# Side-chain choices for a minibinder against a YqcC-like protein

The target was a YqcC-like domain-containing protein from Gammaproteobacteria. Its site combined a loop from Ala35 to Leu42, a second loop from Asn72 to Val75, and neighboring helices bearing Trp50, Leu55, Tyr78 and Met81.

Target sequence: MTLHDSVRDRLRAIEALLRETEHWQETAPDSSAFASDKPFCLDTLEPLEWLQWVLIPRMHQLLESGQPLPQNFAVAPYYEMALDQAHPVRESMLAELLLLDALFAGEQA

The binder was a 78-residue miniprotein that met this surface with its first two helices.

Starting sequence: GLERVYRIVREFREFLEVMLERAGGDVERFNRVLGHWLDIHLELVRELLSEEQYRELKRLFAELRREMRRRAEELAQQ

This is the structural model for those sequences.
């Protein structure tokens, strides 16, 4: 299985988790939400909204364009901070995001 | 003006300081991934900023990346 295939599989698993937990939105946020001055649009997008509307589309864009994937990429640390300890999907989502991040570390022994 | 650009850089610096604290000593990973976080934001705001603002943001993000890398390396040597 290629790295690109593995990344696609992780992105699909993350989408499935969002859908299964009813966090997958059918309508995009207003374009102004993406104009935030803050990292991850943390003042205008919920953490799981940023995942659906920013991360997943960007990764698909890289895969479809044939551009090199980033060698070092990590979003799980943001979600460790941003998802409340009691958040019902926190542990499941962190597990998936760690699997995604690991694909970009490139140096697992 | 450039006030929005300076605000974006300040907000990112504050965020990255929190993330560095939470990195728990994994400074090399922090240094490798912070550039991607900055690049993602640059891509998102490209159409929202003037060419002058975007060019300056890119320059300031490059400086912020180097500053945070230096700070992370200093902490690793404590």
């Amino acid at each position: 299985m290629t790295l690109h295939d593995s990344v696609r599989d992780r992105l699909r698993a993350i989408e499935a988790l969002l859908r299964e937990t009813e966090h997958w939105q059918e309508t995009a946020p207003d374009s102004s939400a993406f104009a935030s001055d803050k990292p991850f649009c943390l003042d205008t997008l919920e953490p799981l909204e940023w995942l659906q509307w920013v991360l997943i589309p960007r990764m698909h864009q890289l895969l479809e364009s044939g551009q090199p994937l980033p060698q070092n990429f990590a979003v799980a640390p943001y979600y460790e901070m941003a998802l409340d300890q009691a958040h019902p999907v926190r542990e499941s989502m962190l597990a998936e995001l760690l699997l995604l991040d690991a694909l970009f570390a490139g140096e697992q022994a | 003006g450039l006030e929005r650009v300076y605000r974006i850089v300040r907000e990112f610096r504050e965020f990255l300081e929190v993330m560095l604290e939470r990195a728990g000593g994994d400074v090399e990973r922090f240094n490798r991934v912070l550039g991607h976080w900055l690049d993602i934001h640059l891509e998102l705001v490209r159409e929202l900023l003037s060419e002058e603002q975007y060019r300056e943001l890119k320059r300031l993000f490059a400086e912020l990346r180097r500053e945070m890398r230096r700070r992370a390396e200093e902490l690793a040597q404590q």

All structures here were computer models, and every effect on binding was predicted from them rather than measured. Each candidate was made from the best design so far, and its substitutions were carried forward only where stated.

## Where the two helices met the target

The first candidate had histidine in place of Arg32 and proline in place of Ile40. The calculation disfavored it. Binder Ile40 had rested on target Trp50, while Arg32 only grazed target Asn72. The new complex could not be modelled reliably, so its contacts were unknown. Proline probably disturbed helix 2, since it lacks the backbone NH that a helix uses for hydrogen bonding, but it was not tested alone.

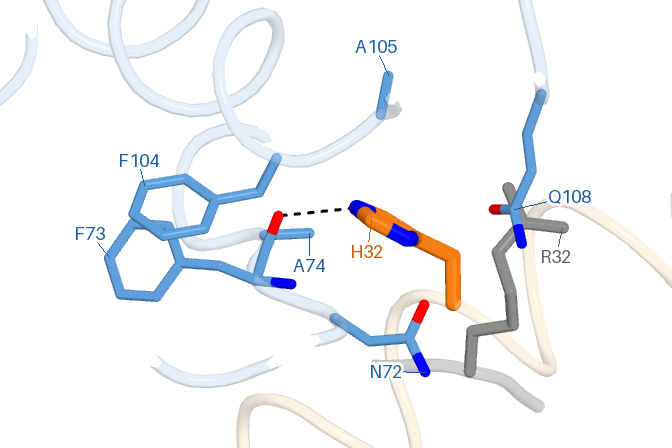
Histidine in place of Arg32 near target Asn72 to Ala74, with the old side chain gray, the new one orange and target residues blue. The close-ups each come from a single predicted structure, whose polar contacts are dashed; the text follows the consensus of the predictions, so the two can differ.

Tryptophan in place of Phe15, together with arginine in place of Glu43, was also disfavored. The larger ring kept the contacts with target Pro39, Phe40 and Tyr78 and added Leu42 and Met81. Binder residue 43, however, left target Arg58 for Pro70. Repulsion between the arginines may have been the cost, or the tryptophan may have fitted poorly despite its reach.

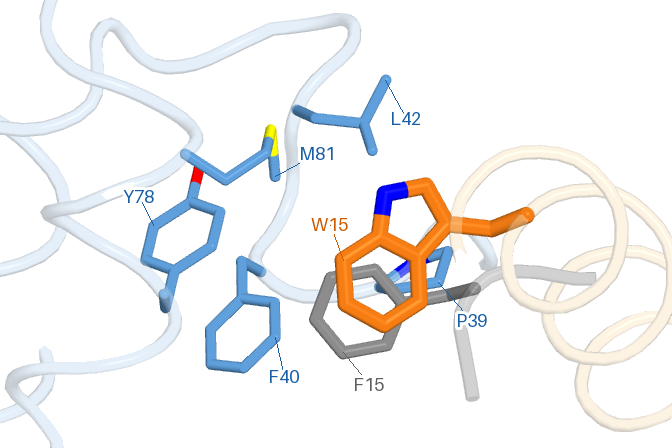
Tryptophan in place of Phe15, with target Pro39, Phe40, Leu42, Tyr78 and Met81.

Next came tryptophan in place of Phe12 and phenylalanine in place of His36. The calculation strongly favored this pair, and both were carried forward. Binder Trp12 stayed on target Pro39 and extended to Phe40. Binder Phe36 gave up histidine's hydrogen bond to the backbone of target Asn72, but kept Pro70 and Phe73 and reached Leu55. Covering more nonpolar surface plausibly explained the gain, though neither substitution could be credited alone.

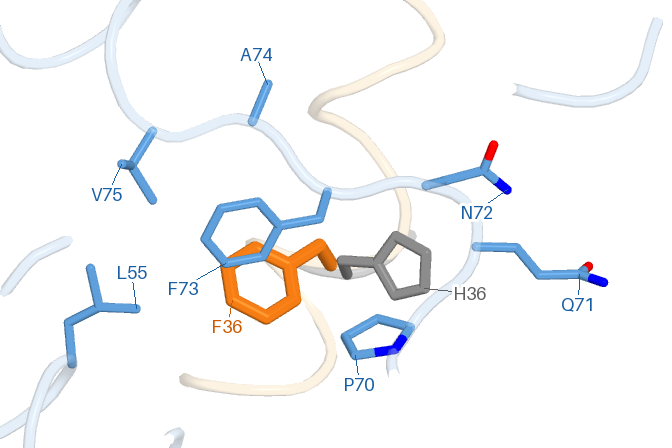
Phenylalanine in place of His36, with target Leu55 and Pro70 to Val75.

## Helix 2 and the target's loops

Leucine in place of Val45 made no real difference to the calculation. Both side chains only brushed target Ser36. Some contacts shifted elsewhere, with binder His41 moving from target Asp37 to Phe40, but the extra carbon found no new surface to cover.

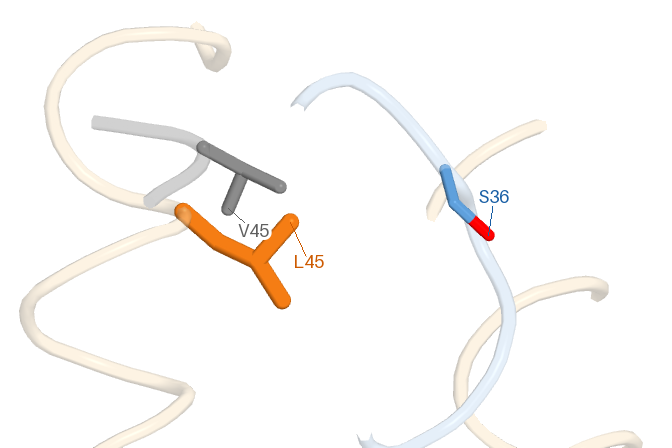
Leucine in place of Val45, beside target Ser36.

A candidate with tyrosine in place of Trp12 and isoleucine in place of Phe36 was strongly disfavored. Tyrosine held target Pro39 but lost Phe40, and isoleucine held target Phe73 but lost Leu55 and Pro70. Being aromatic at one position and hydrophobic at the other was apparently not enough. Size and shape seemed to matter too, although the two effects could not be separated.

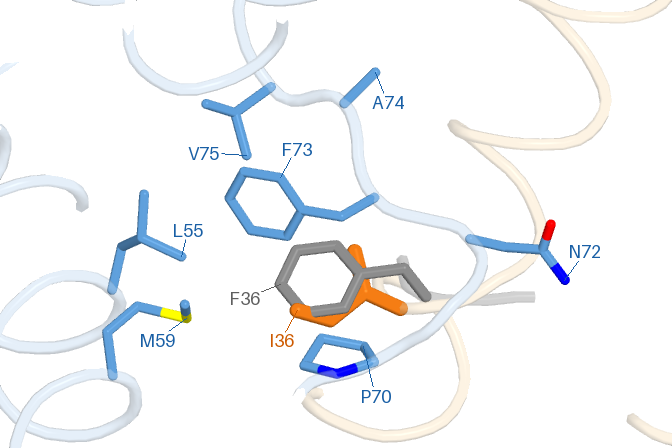
Isoleucine in place of Phe36, with target Leu55, Met59, Pro70 and Phe73.

With proline in place of Leu44, the design was strongly disfavored by the calculation. Leucine had lain against target Val54, whereas proline made no lasting contact. Farther off, binder Arg4 lost its hydrogen bond to the backbone of target Ala35, and binder Arg7 and Glu11 ended up near like charges on the target. Such scattered changes suggested that a distorted helix had shifted the whole interface.

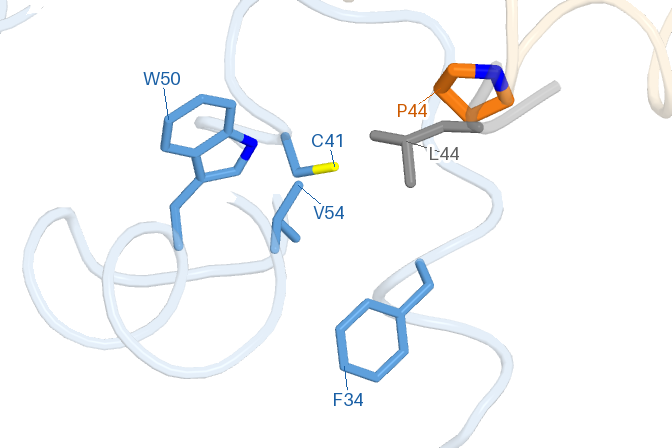
Proline in place of Leu44, with target Phe34, Cys41, Trp50 and Val54.

Phenylalanine in place of Val33 was favored and joined the best design so far. Valine had touched target Ala74 and Pro77, and the ring kept both while reaching Phe40 and Tyr78. The backbone of binder Arg32 also formed hydrogen bonds to that of target Phe73 and Ala74. Binder Trp37 came off target Pro77 and Tyr78, so the new ring probably took over some of that surface with a better fit.

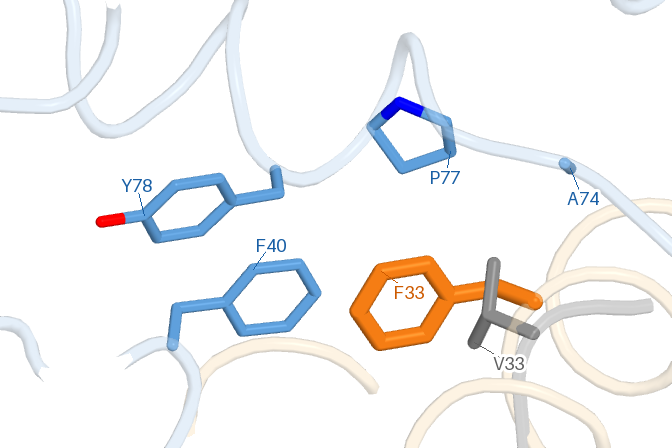
Phenylalanine in place of Val33, with target Phe40, Ala74, Pro77 and Tyr78.

## Around the target's Ser36 to Phe40 stretch

The calculation was indifferent to leucine in place of Glu11 combined with isoleucine in place of Glu28.

Leucine traded a salt bridge with target Lys38 for packing against Asp37 and Lys38, which suggested that the charge pair was replaceable. Binder position 28 had no stable partner on the target before or after.

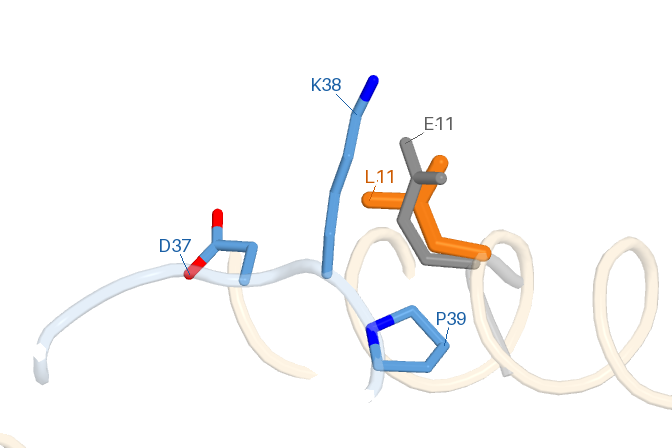
Leucine in place of Glu11, with target Asp37, Lys38 and Pro39.

Tyrosine in place of Val45 was strongly disfavored. The ring only skimmed target Ser36 through Pro39. Meanwhile, binder His41 moved its hydrogen bond from the backbone of target Ser36 to that of Phe40, binder Trp12 lost target Phe40, and binder Phe36 lost target Leu62. The added bulk may have nudged this version of the binder into a poorer seat.

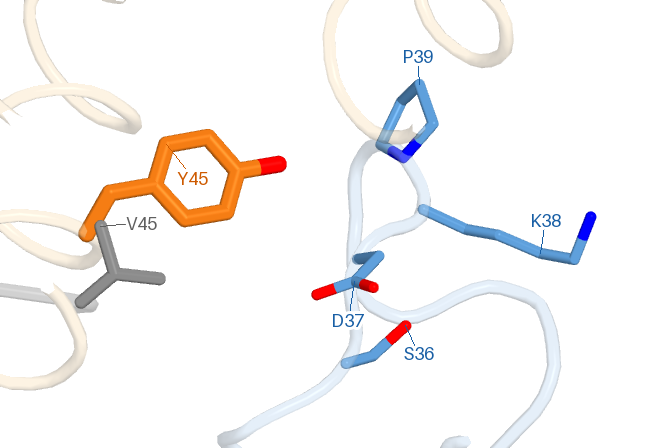
Tyrosine in place of Val45, beside target Ser36 to Pro39.

The next candidate combined alanine in place of Trp37 with tyrosine in place of Val45. It was favored by the calculation, and both substitutions were kept. Binder Trp37 had touched target Phe40, Trp50, Leu55 and Phe73 through Val75, with a hydrogen bond to the backbone of Ala74. Alanine retained only target Phe40, and the tyrosine still made just glancing contact.

Since the tyrosine alone had been strongly disfavored, the alanine accounted for the reversal, although it was never tried with Val45. The lost contacts did not explain the gain. One possibility was that removing a bulky ring relieved crowding and let helix 2 settle differently.

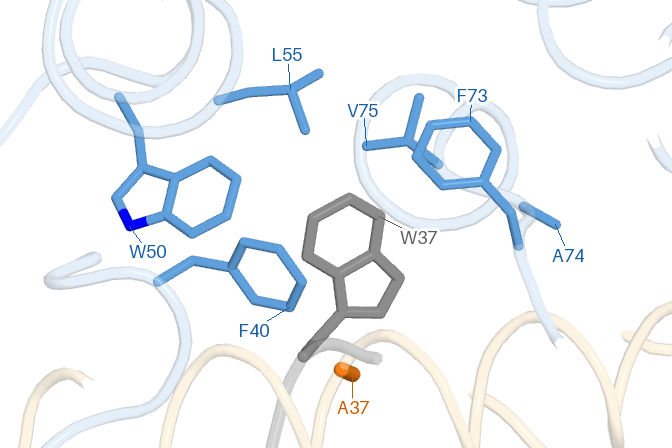
Alanine in place of Trp37, with target Phe40, Trp50, Leu55 and Phe73 to Val75.

Glutamine in place of Glu11 and tryptophan in place of Phe33 left the prediction about where it was. Glutamine replaced the salt bridge to target Lys38 with a hydrogen bond. Tryptophan kept target Phe40, Ala74 and Pro77 but lost Tyr78, so the larger ring offered no evident advantage.

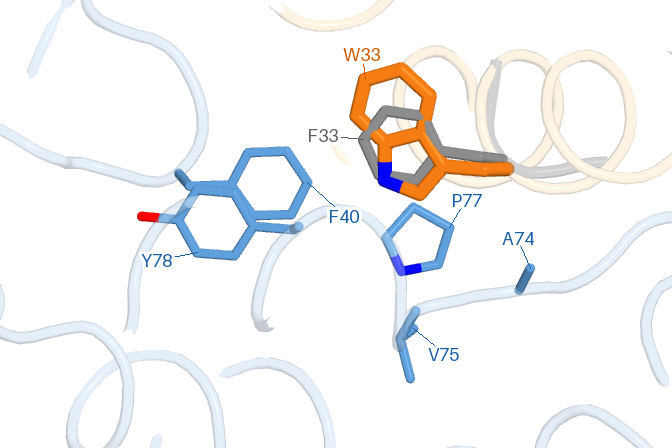
Tryptophan in place of Phe33, with target Phe40, Ala74, Val75, Pro77 and Tyr78.

Alanine in place of Glu11, paired with phenylalanine in place of Trp12, was neither favored nor disfavored. Alanine still touched target Lys38, without a salt bridge. By this stage binder Trp12 rested only on target Pro39, which phenylalanine also covered. This hinted that position 36 had mattered more in the earlier paired substitutions, though the surrounding design had since changed.

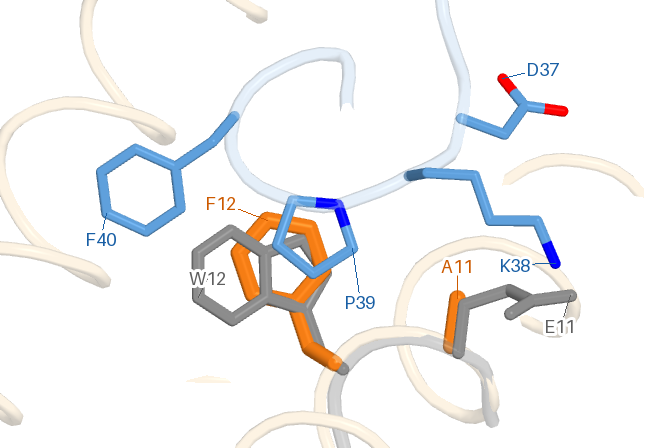
Alanine in place of Glu11 and phenylalanine in place of Trp12, with target Asp37 to Phe40.

## The rim and the adjoining nonpolar surface

With aspartate in place of Glu28, the calculation showed no preference. In the best design so far, binder Glu28 had come to form a hydrogen bond with target Gln108. The shorter acid lost it without apparent cost, as often happens with polar contacts for which water competes.

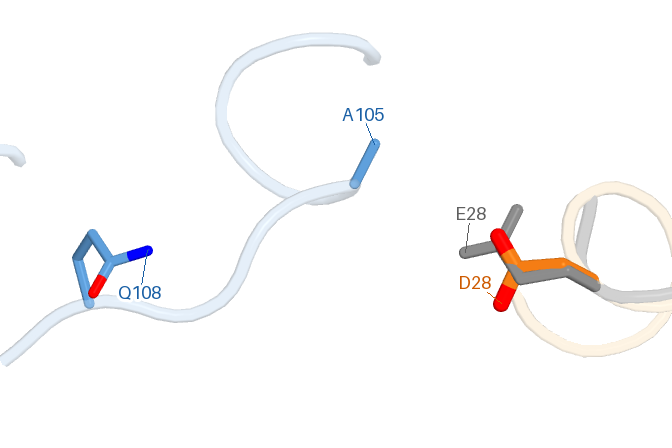
Aspartate in place of Glu28, near target Ala105 and Gln108.

Isoleucine in place of Met19 and leucine in place of Arg32 came out about even. Isoleucine preserved the packing on target Pro77 and Met81. Arginine had hydrogen bonded to the backbone of target Phe73 and Asp101 and touched Ala74 and Ala105, whereas leucine met only Asn72. Either those contacts were worth little, or new packing elsewhere, such as binder Val18 on target Met81, made up for them.

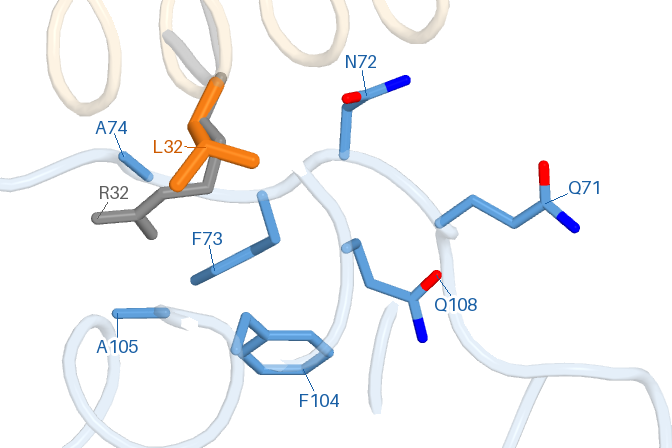
Leucine in place of Arg32, with target Gln71 to Ala74, Phe104 and Ala105.

Tyrosine in place of Glu11 was neutral in the calculation. The ring lay against target Asp37 and Lys38, much as leucine had. As a lone substitution, it gave the clearest sign that the salt bridge to target Lys38 was not essential to predicted binding.

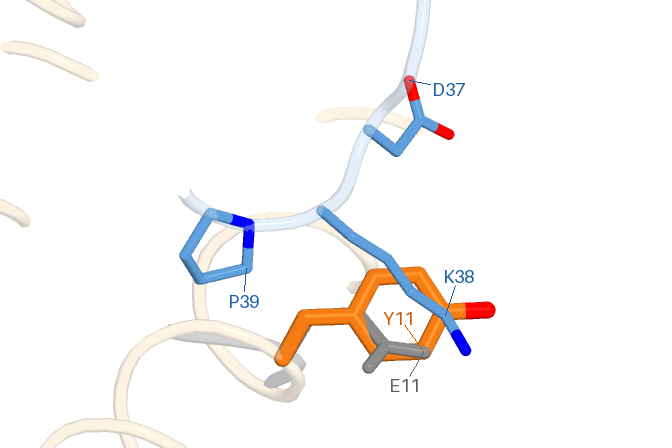
Tyrosine in place of Glu11, with target Asp37, Lys38 and Pro39.

Another candidate carried lysine in place of Glu28 and phenylalanine in place of Ile40, and the prediction hardly moved. Lysine lost the contact with target Gln108. The new ring kept target Trp50 and Arg58 and added Leu55, but binder Phe36 let go of that same leucine. The packing seemed to have been redistributed with no net gain.

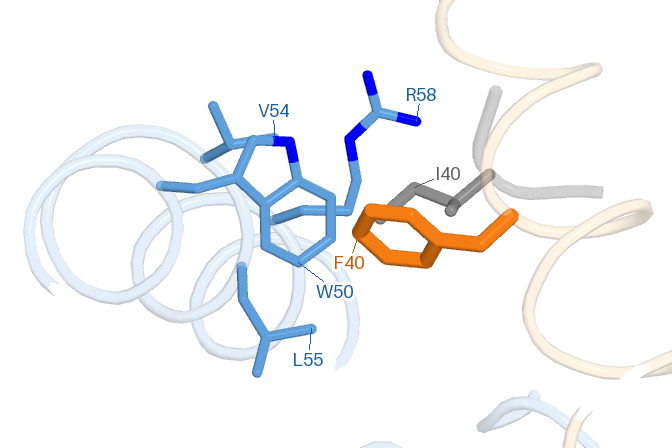
Phenylalanine in place of binder Ile40, with target Trp50, Val54, Leu55 and Arg58.

Glutamate in place of Met19 was likewise neither favored nor disfavored. It stayed on target Pro77 and lost Met81, while binder Trp12 regained target Phe40. Tolerance of a charge suggested a partly exposed position, where glutamate's methylene groups could supply some packing.

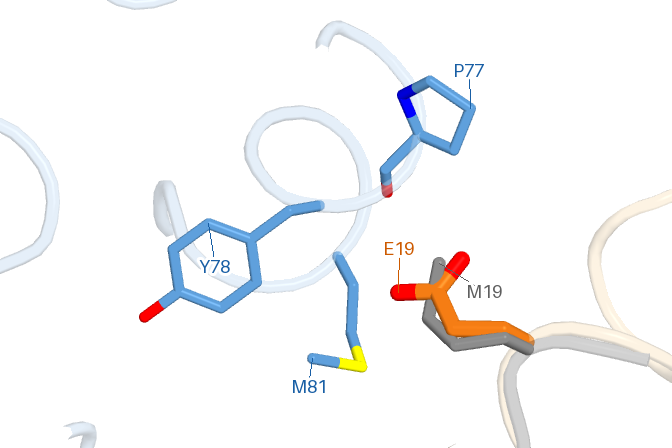
Glutamate in place of Met19, with target Pro77, Tyr78 and Met81.

## The target's Asn72 to Val75 loop

Tryptophan in place of Arg32 with aspartate in place of Phe36 was disfavored by the calculation. Tryptophan spread over target Phe40 and Asn72 through Val75, without arginine's hydrogen bonds. Aspartate touched only target Pro70, abandoning Leu55, Phe73 and Val75. Putting a short, charged side chain on this nonpolar patch was the likelier cause, though the pair was not separated.

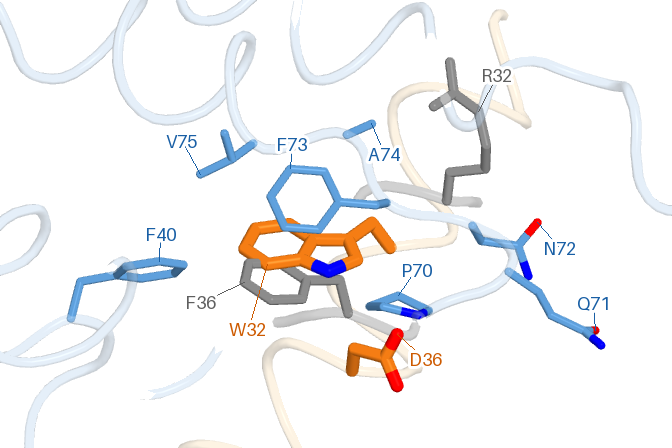
Tryptophan in place of Arg32 and aspartate in place of Phe36, with target Phe40 and Pro70 to Val75.

Serine in place of Arg32 left the outcome essentially unchanged. It lost the hydrogen bonds to the backbone of target Phe73 and Asp101 and only lightly met Asn72 through Ala74. Although arginine looked well connected, it apparently added little to predicted binding.

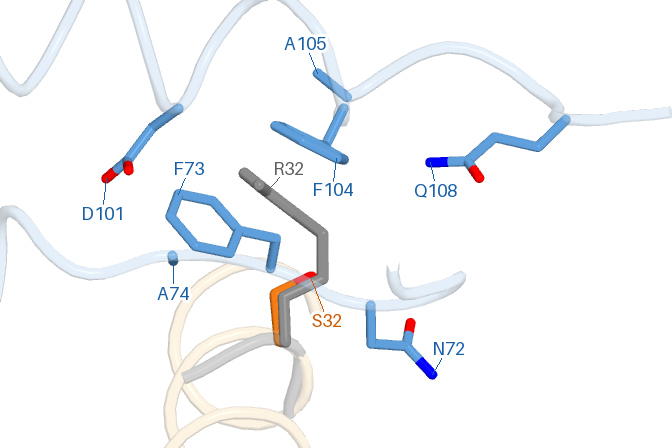
Serine in place of Arg32, with target Asn72 to Ala74, Asp101 and Ala105.

## The interface as a whole

The best design overall had tryptophan in place of Phe12, phenylalanine in place of both Val33 and His36, alanine in place of Trp37 and tyrosine in place of Val45. The calculation strongly favored it over the start, and its interface was modelled with confidence.

Final sequence: GLERVYRIVREWREFLEVMLERAGGDVERFNRFLGFALDIHLELYRELLSEEQYRELKRLFAELRREMRRRAEELAQQ

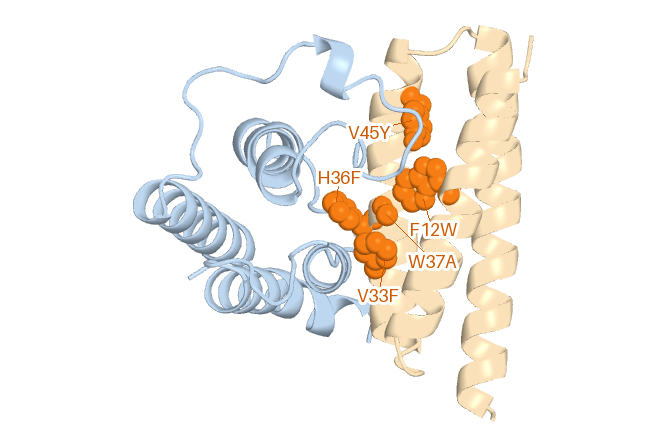
The whole final complex, with the target pale blue, the binder pale orange and side chains that differ from the start as orange spheres.

The predictions favored aromatic side chains on helix 2 against the target's nonpolar patches. Phenylalanine suited binder position 33, against target Phe40, Ala74, Pro77 and Tyr78. It also appeared to suit position 36, against target Leu55, Phe73 and Val75, although that evidence came from paired substitutions. With Tyr45 present, binder position 37 was better as a small alanine than as tryptophan.

Around this center, the favored design kept aromatics at binder positions 12 and 15 over target Pro39, and hydrophobic residues at 40 and 44 against target Trp50 and Val54. Binder Arg4 and Arg7 formed salt bridges with target Asp37 but were never varied. Binder positions 11, 19, 28 and 32 accepted quite different side chains with little predicted effect.

The calculation argued against proline within helix 2 and against tyrosine at binder position 45 while Trp37 remained. It also disfavored the candidates with isoleucine or aspartate at 36, and the one combining tryptophan at 15 with arginine at 43.